Redesigning a minibinder for a bacterial DUF4304 domain-containing protein

Target sequence: MSNSFIQNFQPEKFKVFVRFMIQVAKEKRCVTYNEIENIFGFSHNQAGLYAGALGHYCLFNEYPALNSLIINSTNCEPSHGFDWYHEQYDISWGEMISSCFRFYHVTQSAEKKAQDFGGRDSDVCNWLDEDEAIKYLSGNFSY

Starting binder: SSYNPNEVVELTVDELIEELKKLSGPMPRILVKGKNVKLAVIYHKGDFIVIRKEEGKEAIVYELTKDELIDMLEKFKREN

All structures and binding effects here are computed predictions, so experiments might show something different.

Q: Is the design with aspartate in place of Ile60 predicted to be the better binder?

A: No, it is predicted to be worse. The binder's Ile60, on strand 5, only grazes the target's Lys28 and Arg29, yet the variant has no reliable placement. Aspartate tends to suit strands poorly and may unsettle this one. The starting binder remains the working design.

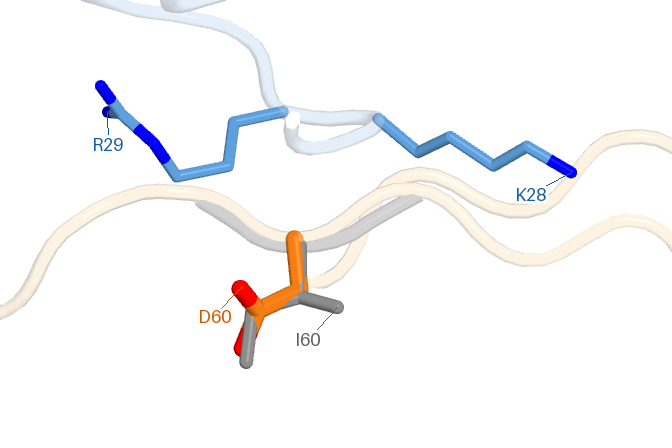
Aspartate (orange) in place of Ile60 (gray), with target Lys28 and Arg29 (blue). Only one of the repeated predictions is pictured each time, with dashes for its possible hydrogen bonds; the text counts only contacts that most of the models share.

Q: Are serine in place of Arg29 and lysine in place of Glu58 likely to hurt the interaction?

A: Yes, they likely do. The binder's Arg29, on strand 2, loses its salt bridge to target Glu77, while loop position 58 trades a salt bridge with the target's own Arg29 for a like-charge encounter. Two backbone hydrogen bonds also disappear. Neither replacement can be blamed individually.

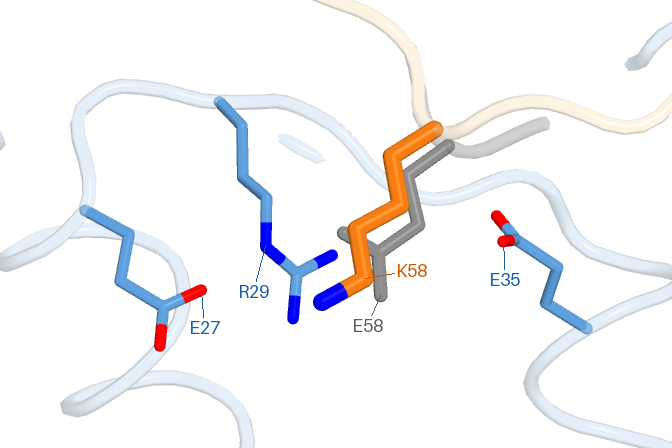
Lysine in place of Glu58, with target Glu27, Arg29 and Glu35.

Q: What happens to affinity with methionine in place of Ala59?

A: Predicted affinity falls sharply. This loop alanine rests against target Cys30, and their backbones share a hydrogen bond. With methionine, no convincing complex emerges, perhaps because its long side chain does not fit.

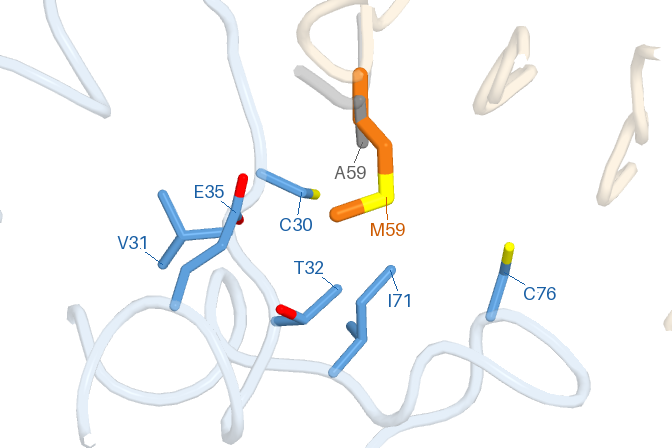
Methionine in place of Ala59, with target Cys30, Thr32 and Ile71.

Q: Does valine in place of Ala59 leave the target bound more firmly?

A: Yes, more firmly, as modelled. Valine keeps both interactions with target Cys30 and also reaches target Ile71, while binder Lys53 picks up target Ser73. A compact hydrophobic branch seems to fill space that alanine leaves empty. This becomes the working design.

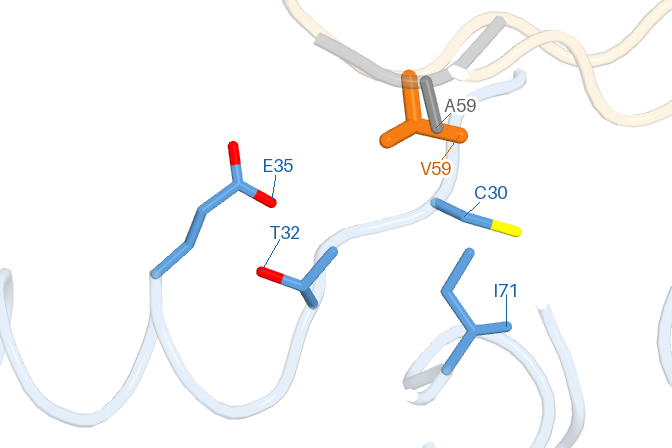
Valine in place of Ala59, with target Cys30 and Ile71.

Q: Do arginine in place of Glu58 and valine in place of Ile60 sacrifice binding strength?

A: No, predicted strength is preserved. Arginine turns a like-charge approach to target Glu27 into a salt bridge, but brings positive charge near target Arg29, so the effects may cancel. Valine merely brushes that arginine, where isoleucine has no lasting contact. Neither replacement is kept.

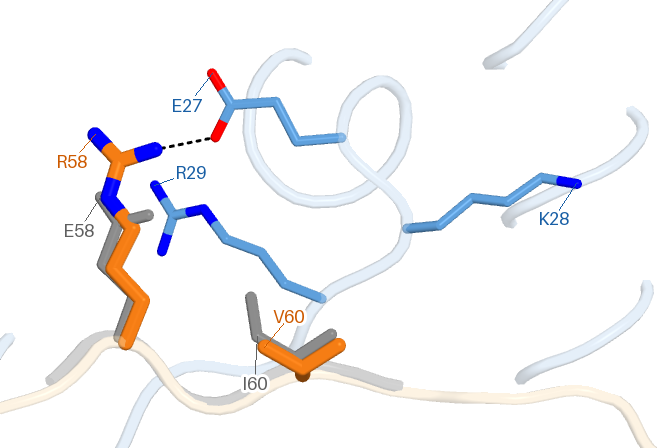
Arginine in place of Glu58 and valine in place of Ile60, with target Glu27, Lys28 and Arg29.

Q: How do asparagine in place of His44 and lysine in place of Glu58 alter recognition of the target?

A: Predicted recognition improves. On strand 3, asparagine lies against target Gly94 and Glu95, as histidine does. Position 58 swaps one like-charged target neighbour, Glu27, for another, Arg29. The gain may arise elsewhere, as binder Lys45 now meets target Glu95 and binder Glu63 hydrogen-bonds to target Ser98. Both replacements join the working design, their separate contributions unknown.

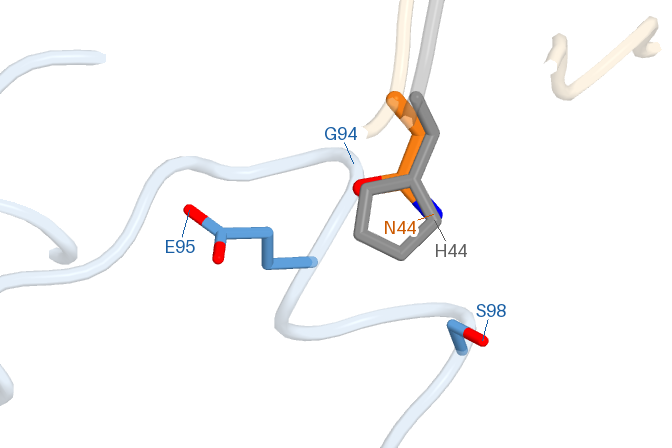
Asparagine in place of His44, with target Gly94, Glu95 and Ser98.

Q: Is the design with histidine in place of Lys45 predicted to bind better?

A: No, it is predicted to be far worse. The loop lysine's salt bridge to target Glu95 gives way to a hydrogen bond from the mostly neutral histidine, and the binder shifts on the target. The lost charge may matter in this setting, though it need not explain the whole drop.

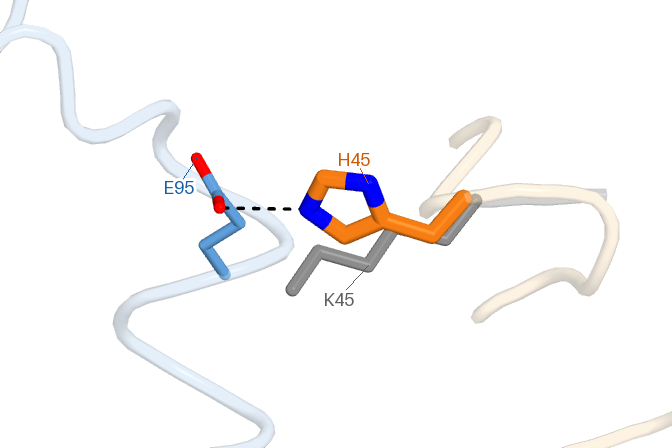
Histidine in place of Lys45, with target Glu95.

Q: Is arginine in place of Lys53 likely to hurt the interaction?

A: Yes, it likely hurts. On strand 4, lysine touches the target's Thr32, Ser73 and Cys76. Arginine keeps the charge but loses Thr32, and binder Ile51 parts from target Cys30, suggesting that the broader tip fits less well.

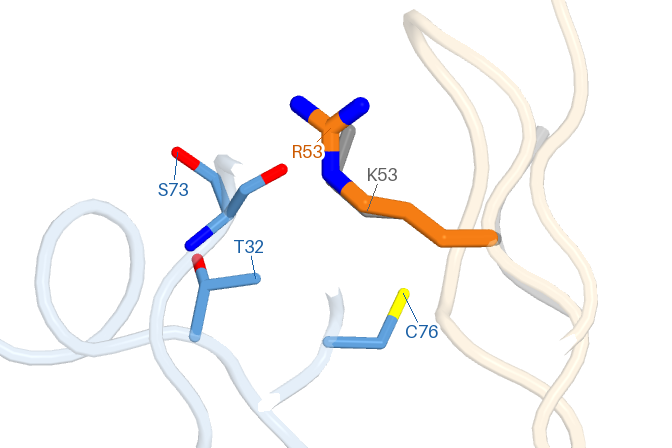
Arginine in place of Lys53, with target Thr32, Ser73 and Cys76.

Q: What happens to affinity with lysine in place of Ile42?

A: Computed affinity drops steeply. Isoleucine on strand 3 sits against target Trp93, whereas lysine only skims target Gly94. Replacing a hydrophobic partner of that ring with a charge is probably costly, despite a new contact between binder Ile51 and target Cys76.

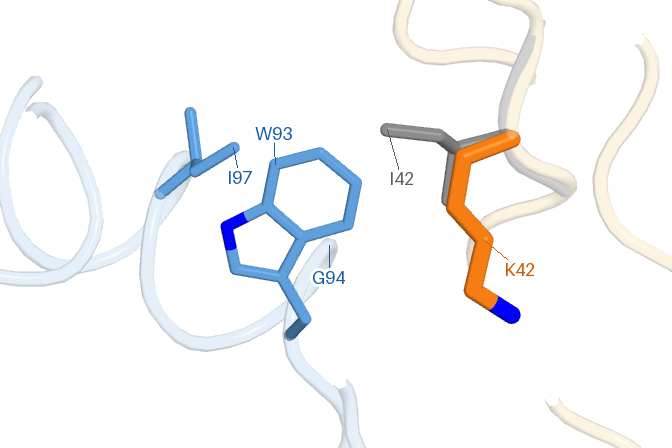
Lysine in place of Ile42, with target Trp93, Gly94 and Ile97.

Q: Do arginine in place of Lys38 and serine in place of Val61 give a firmer hold?

A: No, the predicted hold is much weaker. Lys38, on strand 3, hydrogen-bonds to the backbone of target Ser73 and Thr74. Val61, on strand 5, pairs its backbone with target Lys28 and nestles against target Arg29, Cys30 and Phe101. The variant cannot be placed reliably, and either replacement could be responsible.

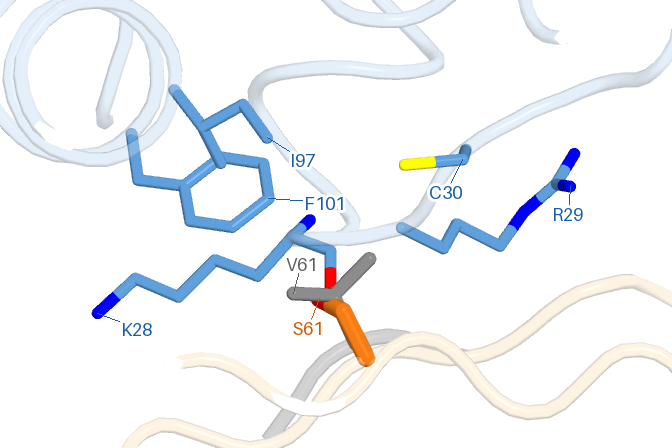
Serine in place of Val61, with target Lys28, Arg29, Cys30 and Phe101.

Q: Does arginine in place of Val61 sacrifice binding strength?

A: Yes, a great deal of predicted strength is lost, and no dependable binding arrangement remains. Valine's largely hydrophobic niche beside target Cys30 and Phe101 probably cannot house a long, charged side chain.

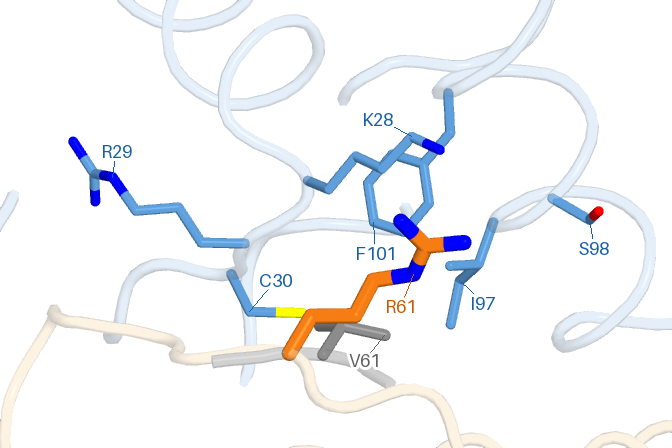
Arginine in place of Val61, overlaid on the working design's pose, with target Cys30, Ile97 and Phe101.

Q: How does tryptophan in place of Val61 alter recognition?

A: Modelled recognition worsens greatly, leaving the binder's position uncertain. Tryptophan is hydrophobic but much larger than valine, so the niche by target Cys30 and Phe101 appears to select for size too.

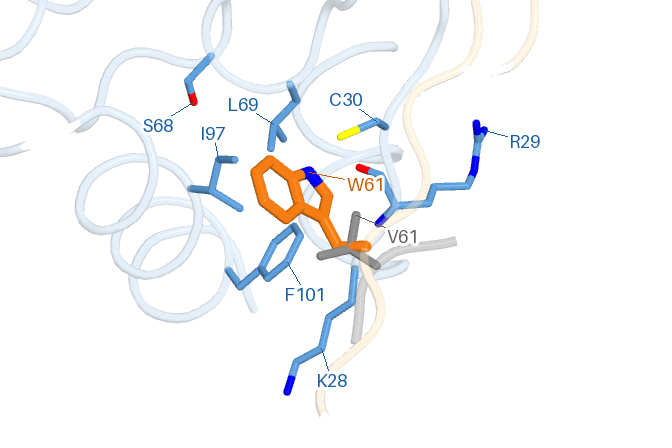
Tryptophan in place of Val61, overlaid on the working design's pose, with target Cys30, Leu69 and Phe101.

Q: Is the design with threonine in place of Val8 and alanine in place of Leu16 predicted to bind better?

A: Yes, it is predicted to be better. On strand 1, valine hardly reaches target Glu77, while the similarly shaped threonine settles against it and adds a hydrogen bond. Position 16, in helix 1, has no persistent target contact either way. The new bond is a plausible cause, but neither replacement is tested alone. Both enter the working design.

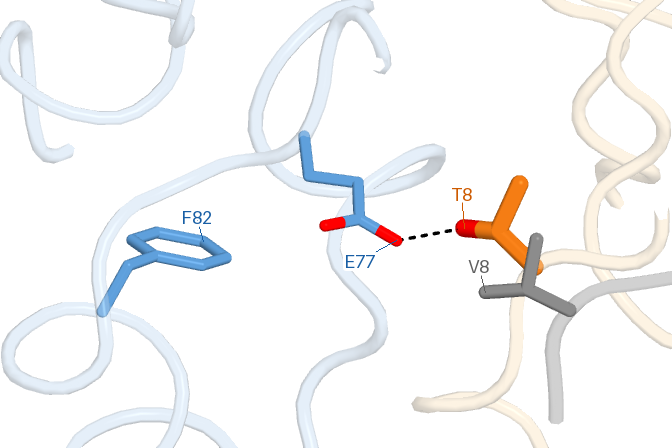
Threonine in place of Val8, with target Glu77 and Phe82.

Q: Are threonine in place of Ser24 and leucine in place of Lys66 likely to hurt the interaction?

A: No, it probably stays the same. These binder positions, in a loop and helix 2 respectively, make no sustained contact with the target before or after. The working design is unchanged.

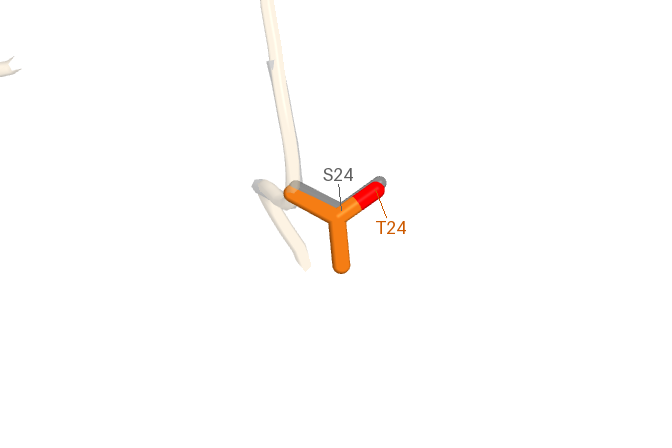
Threonine in place of Ser24, with no target residue near enough to show.

Q: What happens to affinity with tryptophan in place of Arg29 and phenylalanine in place of Ile51?

A: Expected affinity falls a long way. The binder's Arg29 leans on target Trp93, and Ile51, on strand 4, fits among target Cys30, Ile71 and Trp93. With both aromatic rings there is no trustworthy placement. Crowding is plausible, though its source is unresolved.

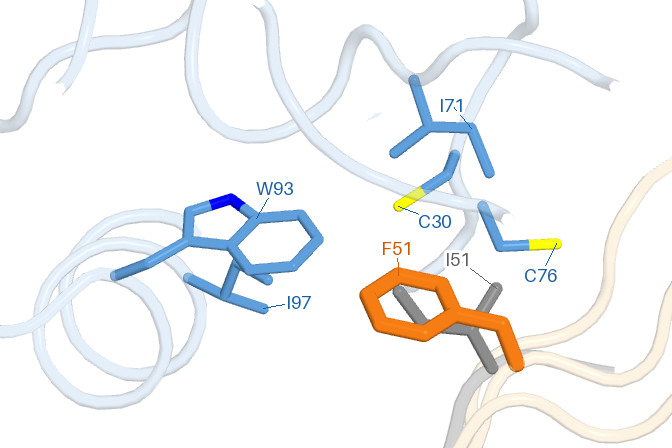
Phenylalanine in place of Ile51, with target Cys30, Ile71 and Trp93.

Q: Do histidine in place of Lys45 and isoleucine in place of Val59 leave the target more firmly bound?

A: No, it is predicted to be held about as firmly. Histidine again exchanges the salt bridge to target Glu95 for a hydrogen bond. Isoleucine still touches target Cys30 and adds target Val31, but loses the backbone hydrogen bond. Since histidine alone fares far worse in an earlier working design, isoleucine or the intervening replacements may compensate; the contacts do not settle this. Neither replacement is carried forward.

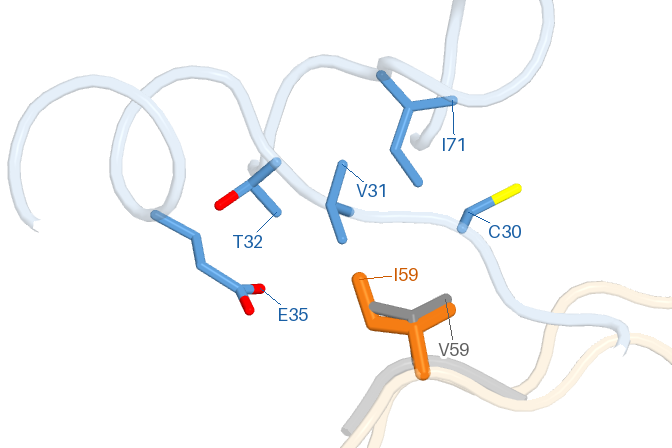
Isoleucine in place of Val59, with target Cys30, Val31 and Ile71.

The best design overall has threonine in place of Val8, alanine in place of Leu16, asparagine in place of His44, lysine in place of Glu58 and valine in place of Ala59. It is predicted to bind far better than the starting binder, with a confidently modelled interface.

Final binder: SSYNPNETVELTVDEAIEELKKLSGPMPRILVKGKNVKLAVIYNKGDFIVIRKEEGKKVIVYELTKDELIDMLEKFKREN

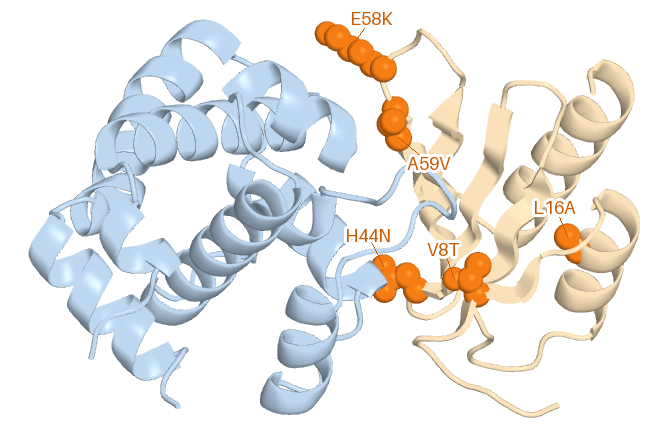
The final complex, with the target pale blue, the binder pale orange and the changed side chains as orange spheres.

The predictions favor a centre of compact hydrophobic side chains: binder Ile42 and Ile51 against target Trp93, Ile49 against target Ile97, and Val59 and Val61 around target Cys30. The two valines also pair their backbones with target Cys30 and Lys28, respectively.

Around this centre, the favored design has polar side chains: Lys38 bonded to the backbone of target Ser73 and Thr74, Lys53 along target Thr32, Thr8 bonded to target Glu77, and Glu63 bonded to target Ser98. Binder Asn44 and Lys45 meet target Glu95, although the need for that lysine seems to depend on context.

The predictions argue against methionine at binder position 59, bulky side chains at 61, lysine at 42, aspartate at 60 and arginine at 53, as well as against large aromatic rings at 29 and 51 together.